# Swapping side chains in a two-helix minibinder against a HEAT repeat domain-containing protein

The target is a HEAT repeat domain-containing protein from Micromonospora.

Target sequence: MRRHDPQAKEDGFHLLLPHAADHIDELIAEFAHERHDHGLRCWLLELIGEARSPQALPVLTEQLHSGDESLRSGAAKGLEQLDIKQARQELWKARASGLID

Starting binder sequence: SPEEEKARLEKELIEFAKKASEVAKSVNAKLSKILFGMLLTVLKMIVGGKPSRAVLERMKRNFEEVVKAARQ

The predicted pose of the binder on its target:
């Protein structure tokens, strides 16, 4: 009986979101250090993407090549949100090679 | 039940994080970084499914120190 859904996770995410850009380096570091909590990695990558920081371009580009489909999808979303020339180029290359969508 | 106790603790964590997030908007960069670390700790506990009352109580004490420092 799990009627709590991920509401607490969503609430936590939205409380961090206004601060993500100011602390993008800490978010990237936490993502890099977290090696086994898949759910947390997905949430951290989503926060990183929502920050819309050019500093995230390397980690988002790297995760386009993840063996994990959820991380590839999150990376693609983050690169679309960043919407700079280099991000668009990486998305085009990944799509052309069949890596994503 | 254990699941009900976890849900209560998660609610308390979110209520704490609301306070920390609001204060983080109005303090210097050094204190904002400390408060962001608390928000991140809350997220990690909730996503990991292992909330800790001991960690929450320690964060509350540290939060009080941050508030004191912000008034100086």
């Amino acid at each position: 009986m799990r009627r709590h859904d991920p509401q607490a996770k969503e609430d936590g995410f939205h409380l961090l979101l206004p601060h993500a850009a100011d602390h993008i380096d800490e978010l990237i570091a936490e993502f890099a250090h977290e090696r086994h909590d898949h759910g947390l990695r997905c949430w951290l990558l989503e926060l990183i993407g929502e920050a819309r920081s050019p500093q995230a371009l390397p980690v988002l580009t790297e995760q386009l090549h993840s063996g994990d489909e959820s991380l590839r999808s999150g990376a693609a979303k983050g690169l679309e949100q960043l919407d700079i020339k280099q991000a668009r180029q990486e998305l085009w290359k990944a799509r052309a090679s069949g890596l994503i969508d | 039940s254990p699941e009900e106790e976890k849900a209560r603790l998660e609610k308390e964590l979110i209520e704490f994080a609301k306070k920390a997030s609001e204060v983080a908007k109005s303090v210097n960069a050094k204190l904002s970084k400390i408060l962001f670390g608390m928000l991140l700790t809350v997220l990690k506990m909730i996503v990991g499914g292992k909330p800790s009352r001991a960690v929450l109580e320690r964060m509350k004490r540290n939060f009080e120190e941050v508030v004191k420092a912000a008034r100086q």

Everything below, structures and outcomes alike, is computed by a model judging the interface; none of it is measured.

## F36Y

The first mutant swaps F36, on the binder's helix 2, for tyrosine. According to the prediction, the F36Y variant binds the target far worse than the starting design, which remains the best design so far. F36 sits among the target's L16, H19, H23, E26 and L27. Y36 keeps all of these neighbors except E26 and gains a hydrogen bond to the backbone of L16. Elsewhere, the binder's S21 loses two of its hydrogen bonds, one to the backbone of L15 and one from its own backbone to H19. The ring is still there, so the added polar hydroxyl is the likely problem, and its new hydrogen bond does not make up for it.

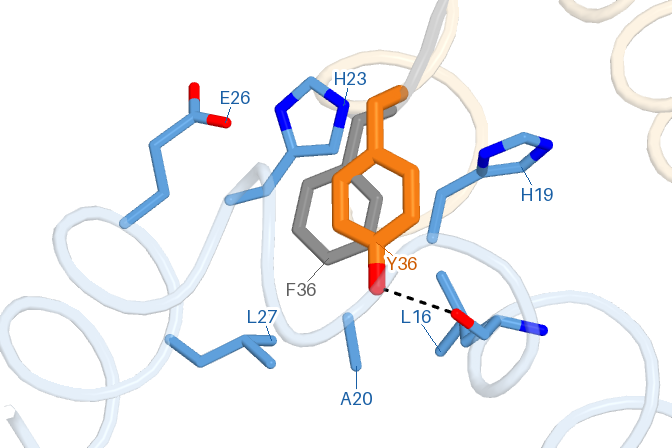
Close-up of F36Y, with the old side chain in gray, the new one in orange and the target's L16, H19, A20, H23, E26 and L27 in blue. The close-ups each come from a single predicted structure, whose polar contacts are dashed; the description keeps to bonds found in a majority of the models.

## K44R

K44, also on helix 2, becomes arginine. In the K44R variant, predicted recognition of the target is plainly poorer, and the starting design is kept. K44 forms a salt bridge with the target's E30 and lies against E30 and L40. R44 holds the salt bridge to E30, adds a second to E34 and still touches L40, though it no longer packs along E30. The binder's L40 also loses its contact with E30. Positive charge is preserved, so charge cannot account for the drop; arginine's bulkier head group may simply fit less well here.

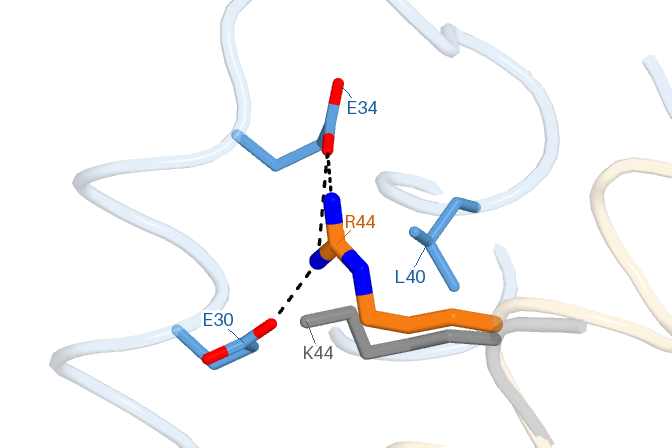
Close-up of K44R, with the target's E30, E34 and L40.

## L40F

Here the binder's L40, on helix 2, is exchanged for phenylalanine. Binding with L40F worsens by a large margin in the model, so the starting design carries on. L40 rests against the target's E30. F40 reaches further, touching L27, E30 and L44, and the binder's L43 picks up W43. Against these gains, S21 loses its hydrogen bond to the backbone of L15 and the one from its own backbone to H19, while K44 no longer packs against E30. The larger ring finds more partners, but it probably takes more room than the site can give without disturbing its surroundings.

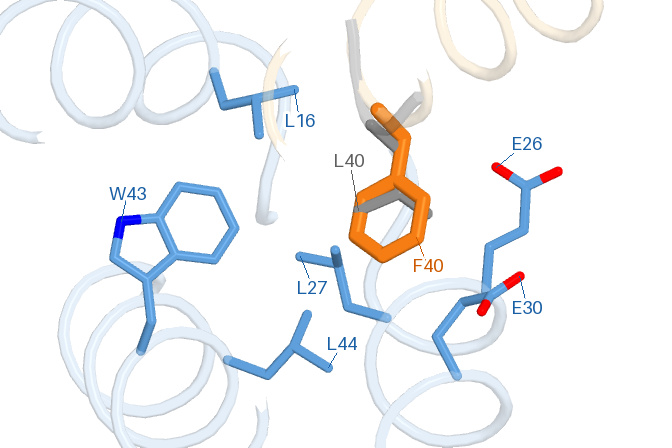
Close-up of L40F, with the target's L16, E26, L27, E30, W43 and L44.

## L40N

The same position now receives asparagine, which is close to leucine in size but polar. Relative to the best design so far, still the starting one, L40N is predicted to weaken the association with the target severely, and it is not carried forward. The leucine's contact with the target's E30 has no dependable replacement, because the model cannot place N40 with any certainty. The likeliest reason is polarity: asparagine gives up the greasy surface that leucine offers.

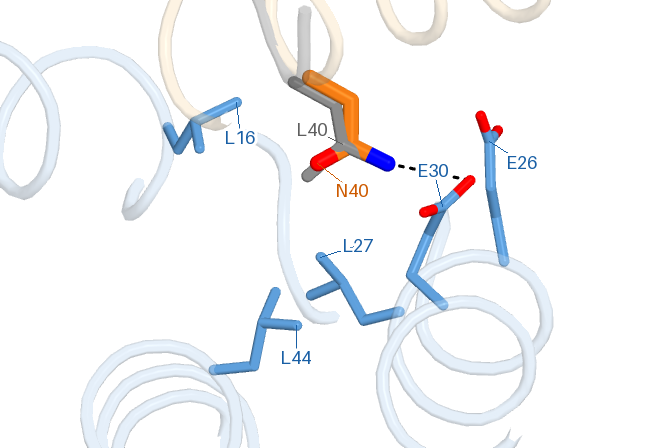
Close-up of L40N, with the target's L16, E26, L27, E30 and L44.

## S21T

This mutant moves to helix 1, where S21 becomes threonine. The S21T mutation compromises the predicted affinity for the target, plainly though not drastically, and the starting design stays in place. The S21 side chain hydrogen-bonds to the backbone of L15 and to H19, and its own backbone makes a further hydrogen bond to H19. T21 has only faint contact with those two residues. The binder's S32 also loses its hydrogen bond to H23, while its L40 gains L27. Threonine keeps the hydroxyl, so the added methyl group probably crowds a spot that suits the smaller serine.

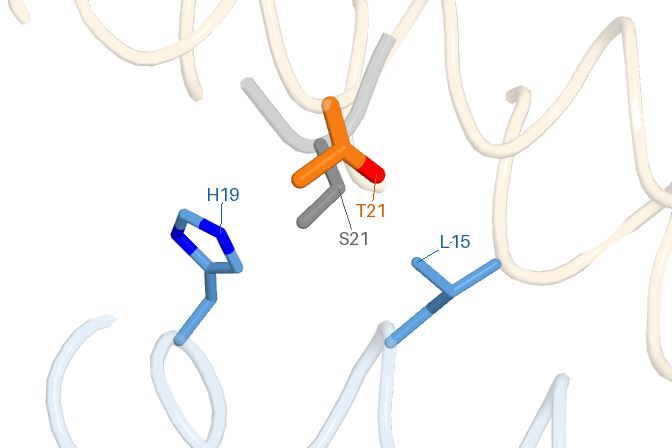
Close-up of S21T, with the target's L15 and H19.

## F36I

Position 36 is tried again, this time with isoleucine, which is greasy but has no ring. The likely effect of F36I is that binding gets much weaker, and the starting design is retained. Of the five target residues around F36, I36 keeps only H19 and H23; L16, E26 and L27 are lost. The neighborhood shifts too: the binder's K25, L40 and L43 gain H19, L27 and W43 respectively, while I14 loses D11, L40 loses E30 and I46 loses K9. A smaller side chain without an aromatic face presumably cannot cover the same patch.

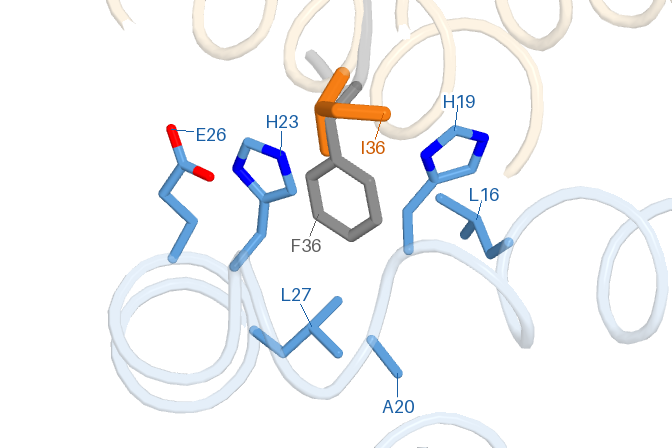
Close-up of F36I, with the target's L16, H19, A20, H23, E26 and L27.

## L39I

L39 on helix 2 is swapped for isoleucine, a side chain of the same size and greasiness but a different shape. According to the prediction, the L39I variant binds the target worse than the best design so far, by a plain margin, and the starting design goes forward again. Both leucine and isoleucine rest on the target's L16, so the direct contact is unchanged. The differences lie elsewhere: S21 loses its hydrogen bond to the backbone of L15 and its backbone hydrogen bond to H19, I46 loses K9, and the binder's L40 gains L27. Shape is the only obvious difference at the site itself, and it may be what disturbs these neighbors.

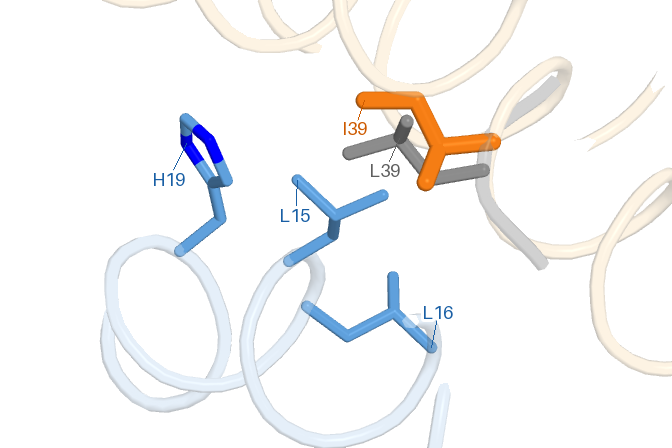
Close-up of L39I, with the target's L15, L16 and H19.

## G48K

G48, near the end of helix 2, is replaced by lysine. In the G48K variant, predicted recognition of the target is plainly better, and this mutant becomes the best design so far. G48 has no side chain to offer and only brushes the target's D37. K48 extends a positive charge and forms a salt bridge with E34, with no other contact reported to change. The attraction between opposite charges is the natural explanation for the gain.

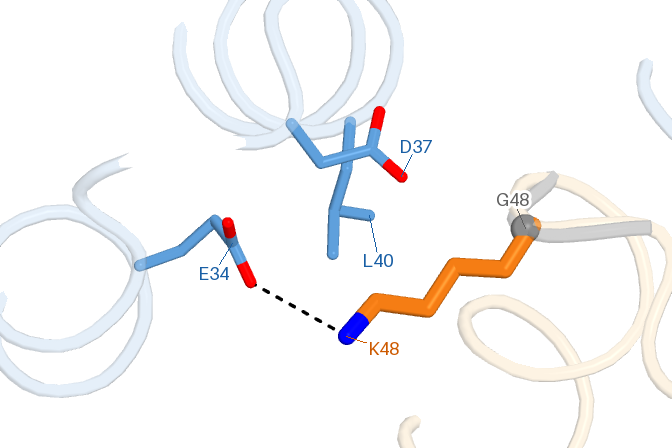
Close-up of G48K, with the target's E34, D37 and L40.

## I14K

On the G48K background, I14 of helix 1 also becomes lysine. Binding with I14K worsens greatly in the prediction, and the G48K design remains the one to build on. I14 packs against the target's D11. K14 keeps that contact and adds a salt bridge to the same residue, so on paper the exchange looks favorable. The listed contacts do not explain the large loss; one possibility is that the position needs a greasy side chain more than it needs a charge.

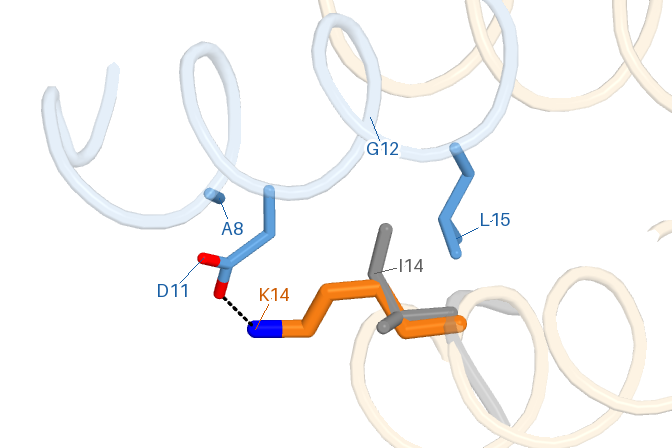
Close-up of I14K, with the target's A8, D11, G12 and L15.

## L40D

The binder's L40, which in the G48K design touches both L16 and E30 of the target, is exchanged for aspartate. Relative to the best design so far, L40D is predicted to weaken the association with the target by a large margin, and it is set aside. D40 loses both contacts and places a negative charge close to E30, which is negative as well. The binder's L43 gains W43, but this is small compensation. Repulsion between like charges, added to the loss of a greasy side chain, is a reasonable reading.

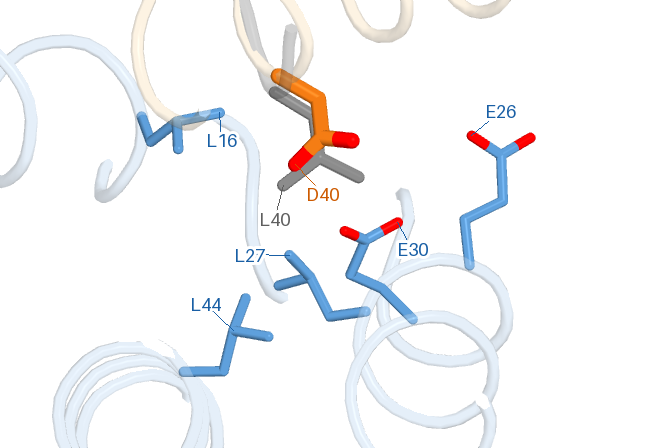
Close-up of L40D, with the target's L16, E26, L27, E30 and L44.

## L40R

Arginine at position 40 reverses the charge and so tests whether attraction to the target's acidic residues can stand in for leucine. The L40R mutation compromises predicted affinity for the target severely, and the G48K design stays. R40 forms salt bridges with E26 and E30 and lies against L27, and the binder's K33 now touches E26. What disappears is the contact with L16. Favorable charge pairing evidently does not rescue this position in the model, which suggests that leucine's compact, nonpolar character matters more.

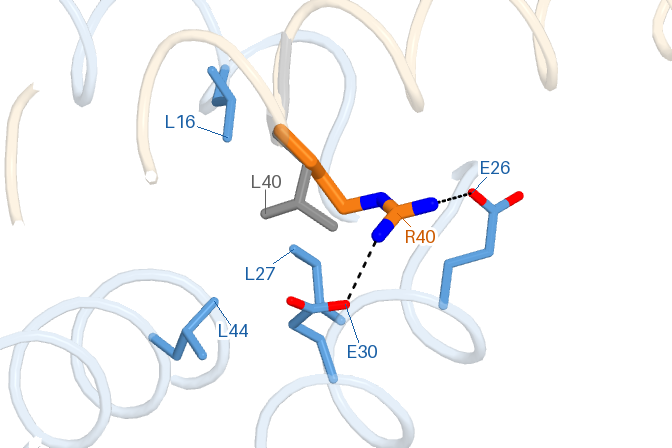
Close-up of L40R, with the target's L16, E26, L27, E30 and L44.

## F36T

F36 is now swapped for threonine, which is both small and polar. The likely effect of F36T is that binding gets far weaker, so the G48K design is kept. T36 touches H19 and hydrogen-bonds to H23, but L16, E26 and L27 are left uncovered. S21 loses all three of its hydrogen bonds, to L15 and H19. New contacts from the binder's I14 to A8, K33 to H23 and L39 to L15 do not offset this. The loss of a large aromatic surface is the simplest explanation.

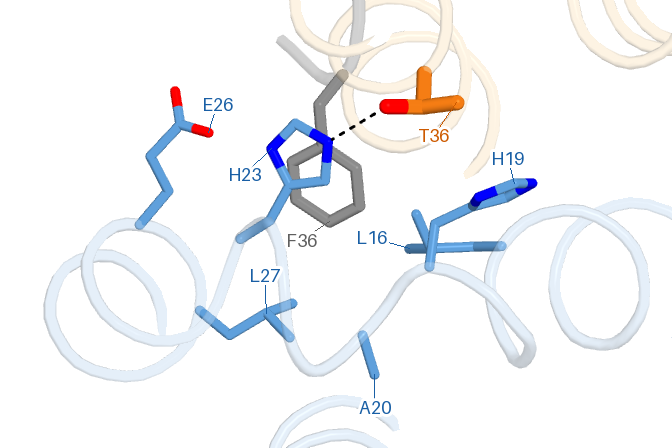
Close-up of F36T, with the target's L16, H19, A20, H23, E26 and L27.

## V47L

V47 on helix 2 becomes leucine, one carbon larger. According to the prediction, the V47L variant binds the target plainly worse than the best design so far, which is still G48K. V47 sits against the target's L40 and W43. L47 keeps W43 and gains K9 but gives up L40. Around it, the binder's I14 loses D11, its L40 loses L16 and its I46 loses A8. The extra bulk probably fits poorly where valine is already snug.

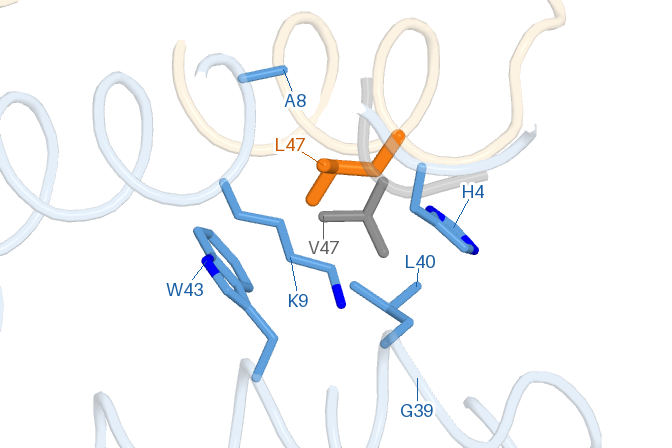
Close-up of V47L, with the target's H4, A8, K9, G39, L40 and W43.

## L40I

Isoleucine at position 40 keeps leucine's size and greasiness and changes only where the side chain branches. In the L40I variant, predicted recognition of the target is plainly poorer, and the G48K design is retained. I40 touches the target's L16 and E30, exactly as L40 does, and no other contact is reported to change. The contacts therefore do not explain the result, though a sensitivity to side-chain shape would fit it.

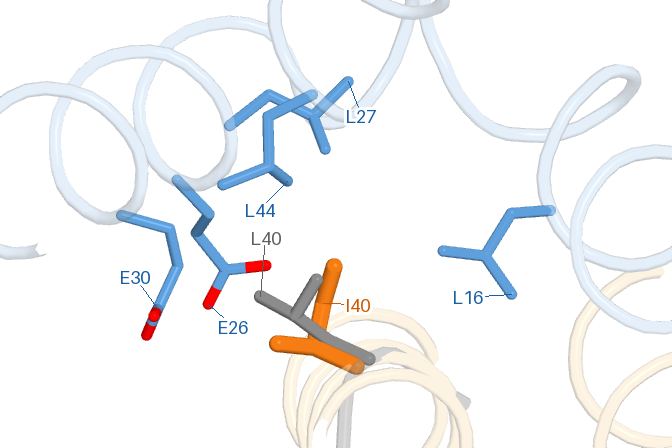
Close-up of L40I, with the target's L16, E26, L27, E30 and L44.

## K44R with K48 in place

The lysine-to-arginine swap at position 44 is repeated, now with K48 present. Binding with K44R worsens plainly in the prediction, and the G48K design still stands. R44 keeps the salt bridge to E30 and the contact with the target's L40, but no longer packs along E30; the binder's L40 loses E30 too. As charge is unchanged, the larger head group is again the likelier culprit.

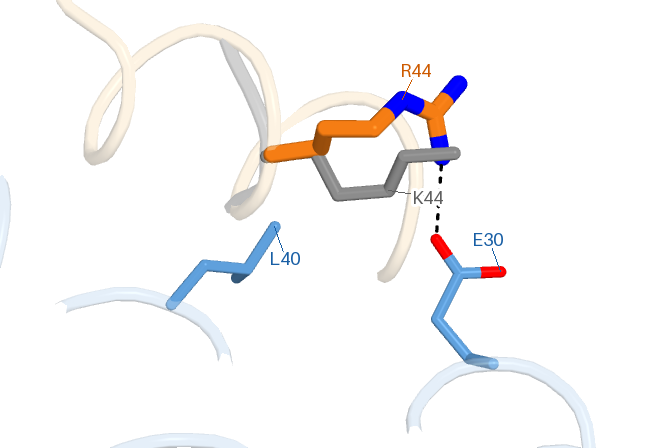
Close-up of K44R on the G48K background, with the target's E30 and L40.

## E10Q

E10 of helix 1 is exchanged for glutamine, its uncharged near-twin. Relative to the best design so far, E10Q is not predicted to alter the association with the target appreciably, and the G48K design is carried on unchanged. E10 lies near the target's D5, a pairing of like charges. Q10 removes that and makes only slight contact with A8. Any relief from repulsion seems too small to matter, perhaps because this position contributes little.

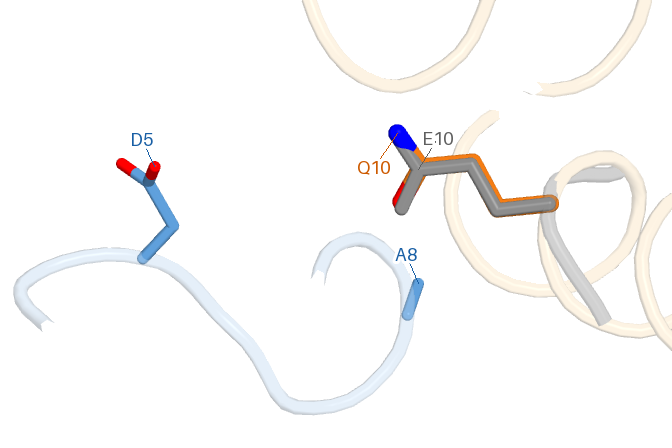
Close-up of E10Q, with the target's D5 and A8.

## L43F

L43, on helix 2, is swapped for phenylalanine. The L43F mutation plainly boosts predicted affinity for the target, and the mutant, which also carries K48, becomes the best design so far. L43 packs against G12 and L16. F43 keeps both and adds F13, L40 and W43 of the target. A larger aromatic side chain covers more of this greasy surface, which is the likely source of the gain.

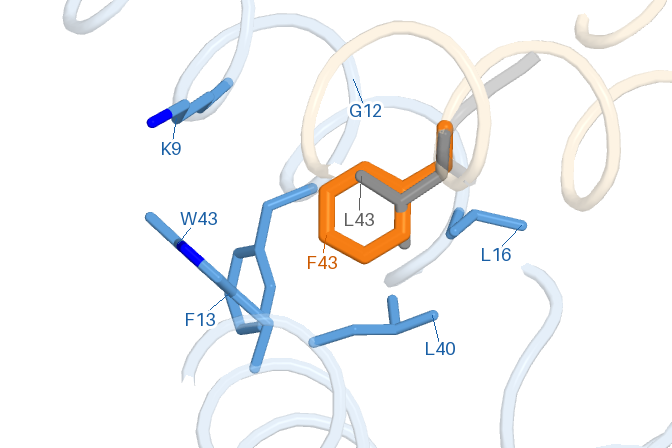
Close-up of L43F, with the target's K9, G12, F13, L16, L40 and W43.

## The final design

The overall best design carries two swaps, G48K and L43F, and is predicted to bind far better than the starting one.

Final binder sequence: SPEEEKARLEKELIEFAKKASEVAKSVNAKLSKILFGMLLTVFKMIVKGKPSRAVLERMKRNFEEVVKAARQ

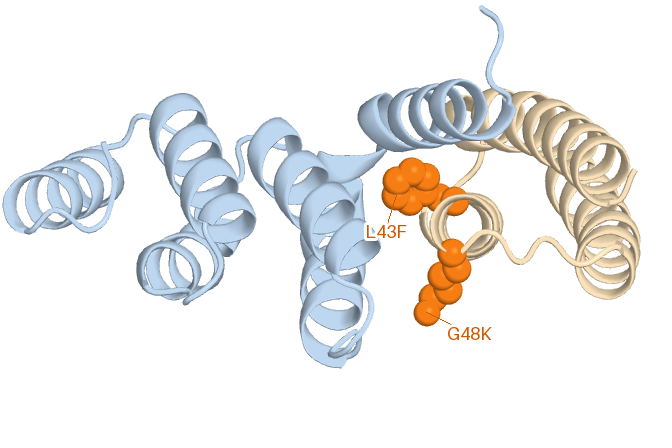
The whole final complex, with the target in pale blue, the binder in pale orange and the side chains that differ from the start as orange spheres.

## What this target wants from a binder

The predictions favor a binder whose second helix lays a greasy face on the target and sets positive charges beside its acidic residues. At position 36 they favor phenylalanine: tyrosine, isoleucine and threonine all cost a great deal, so the site appears to want a ring without a polar group. At position 40 they favor leucine. Asparagine, aspartate, arginine and phenylalanine are all heavily penalized, and even isoleucine loses plainly, so polarity, charge, extra bulk and altered shape are all best avoided there.

Position 43 is different, since phenylalanine improves on leucine by reaching F13, L40 and W43 of the target. Extra size pays there, but not at position 40 or, in the one swap tried, at position 47, where valine is preferred to leucine. Position 39 favors leucine over isoleucine, again on a single test.

For charge, the predictions favor lysine at position 48, facing E34, and lysine rather than arginine at position 44, facing E30. A salt bridge is no guarantee, however: charged side chains that form one at positions 14 and 40 still do far worse than the greasy residues they replace.

On helix 1, serine at position 21 is preferred to threonine, seemingly for its small size and its hydrogen bonds to L15 and H19. Isoleucine at position 14 is preferred to lysine, for reasons the contacts leave open. Position 10 tolerates either glutamate or glutamine and looks like a place where little is at stake.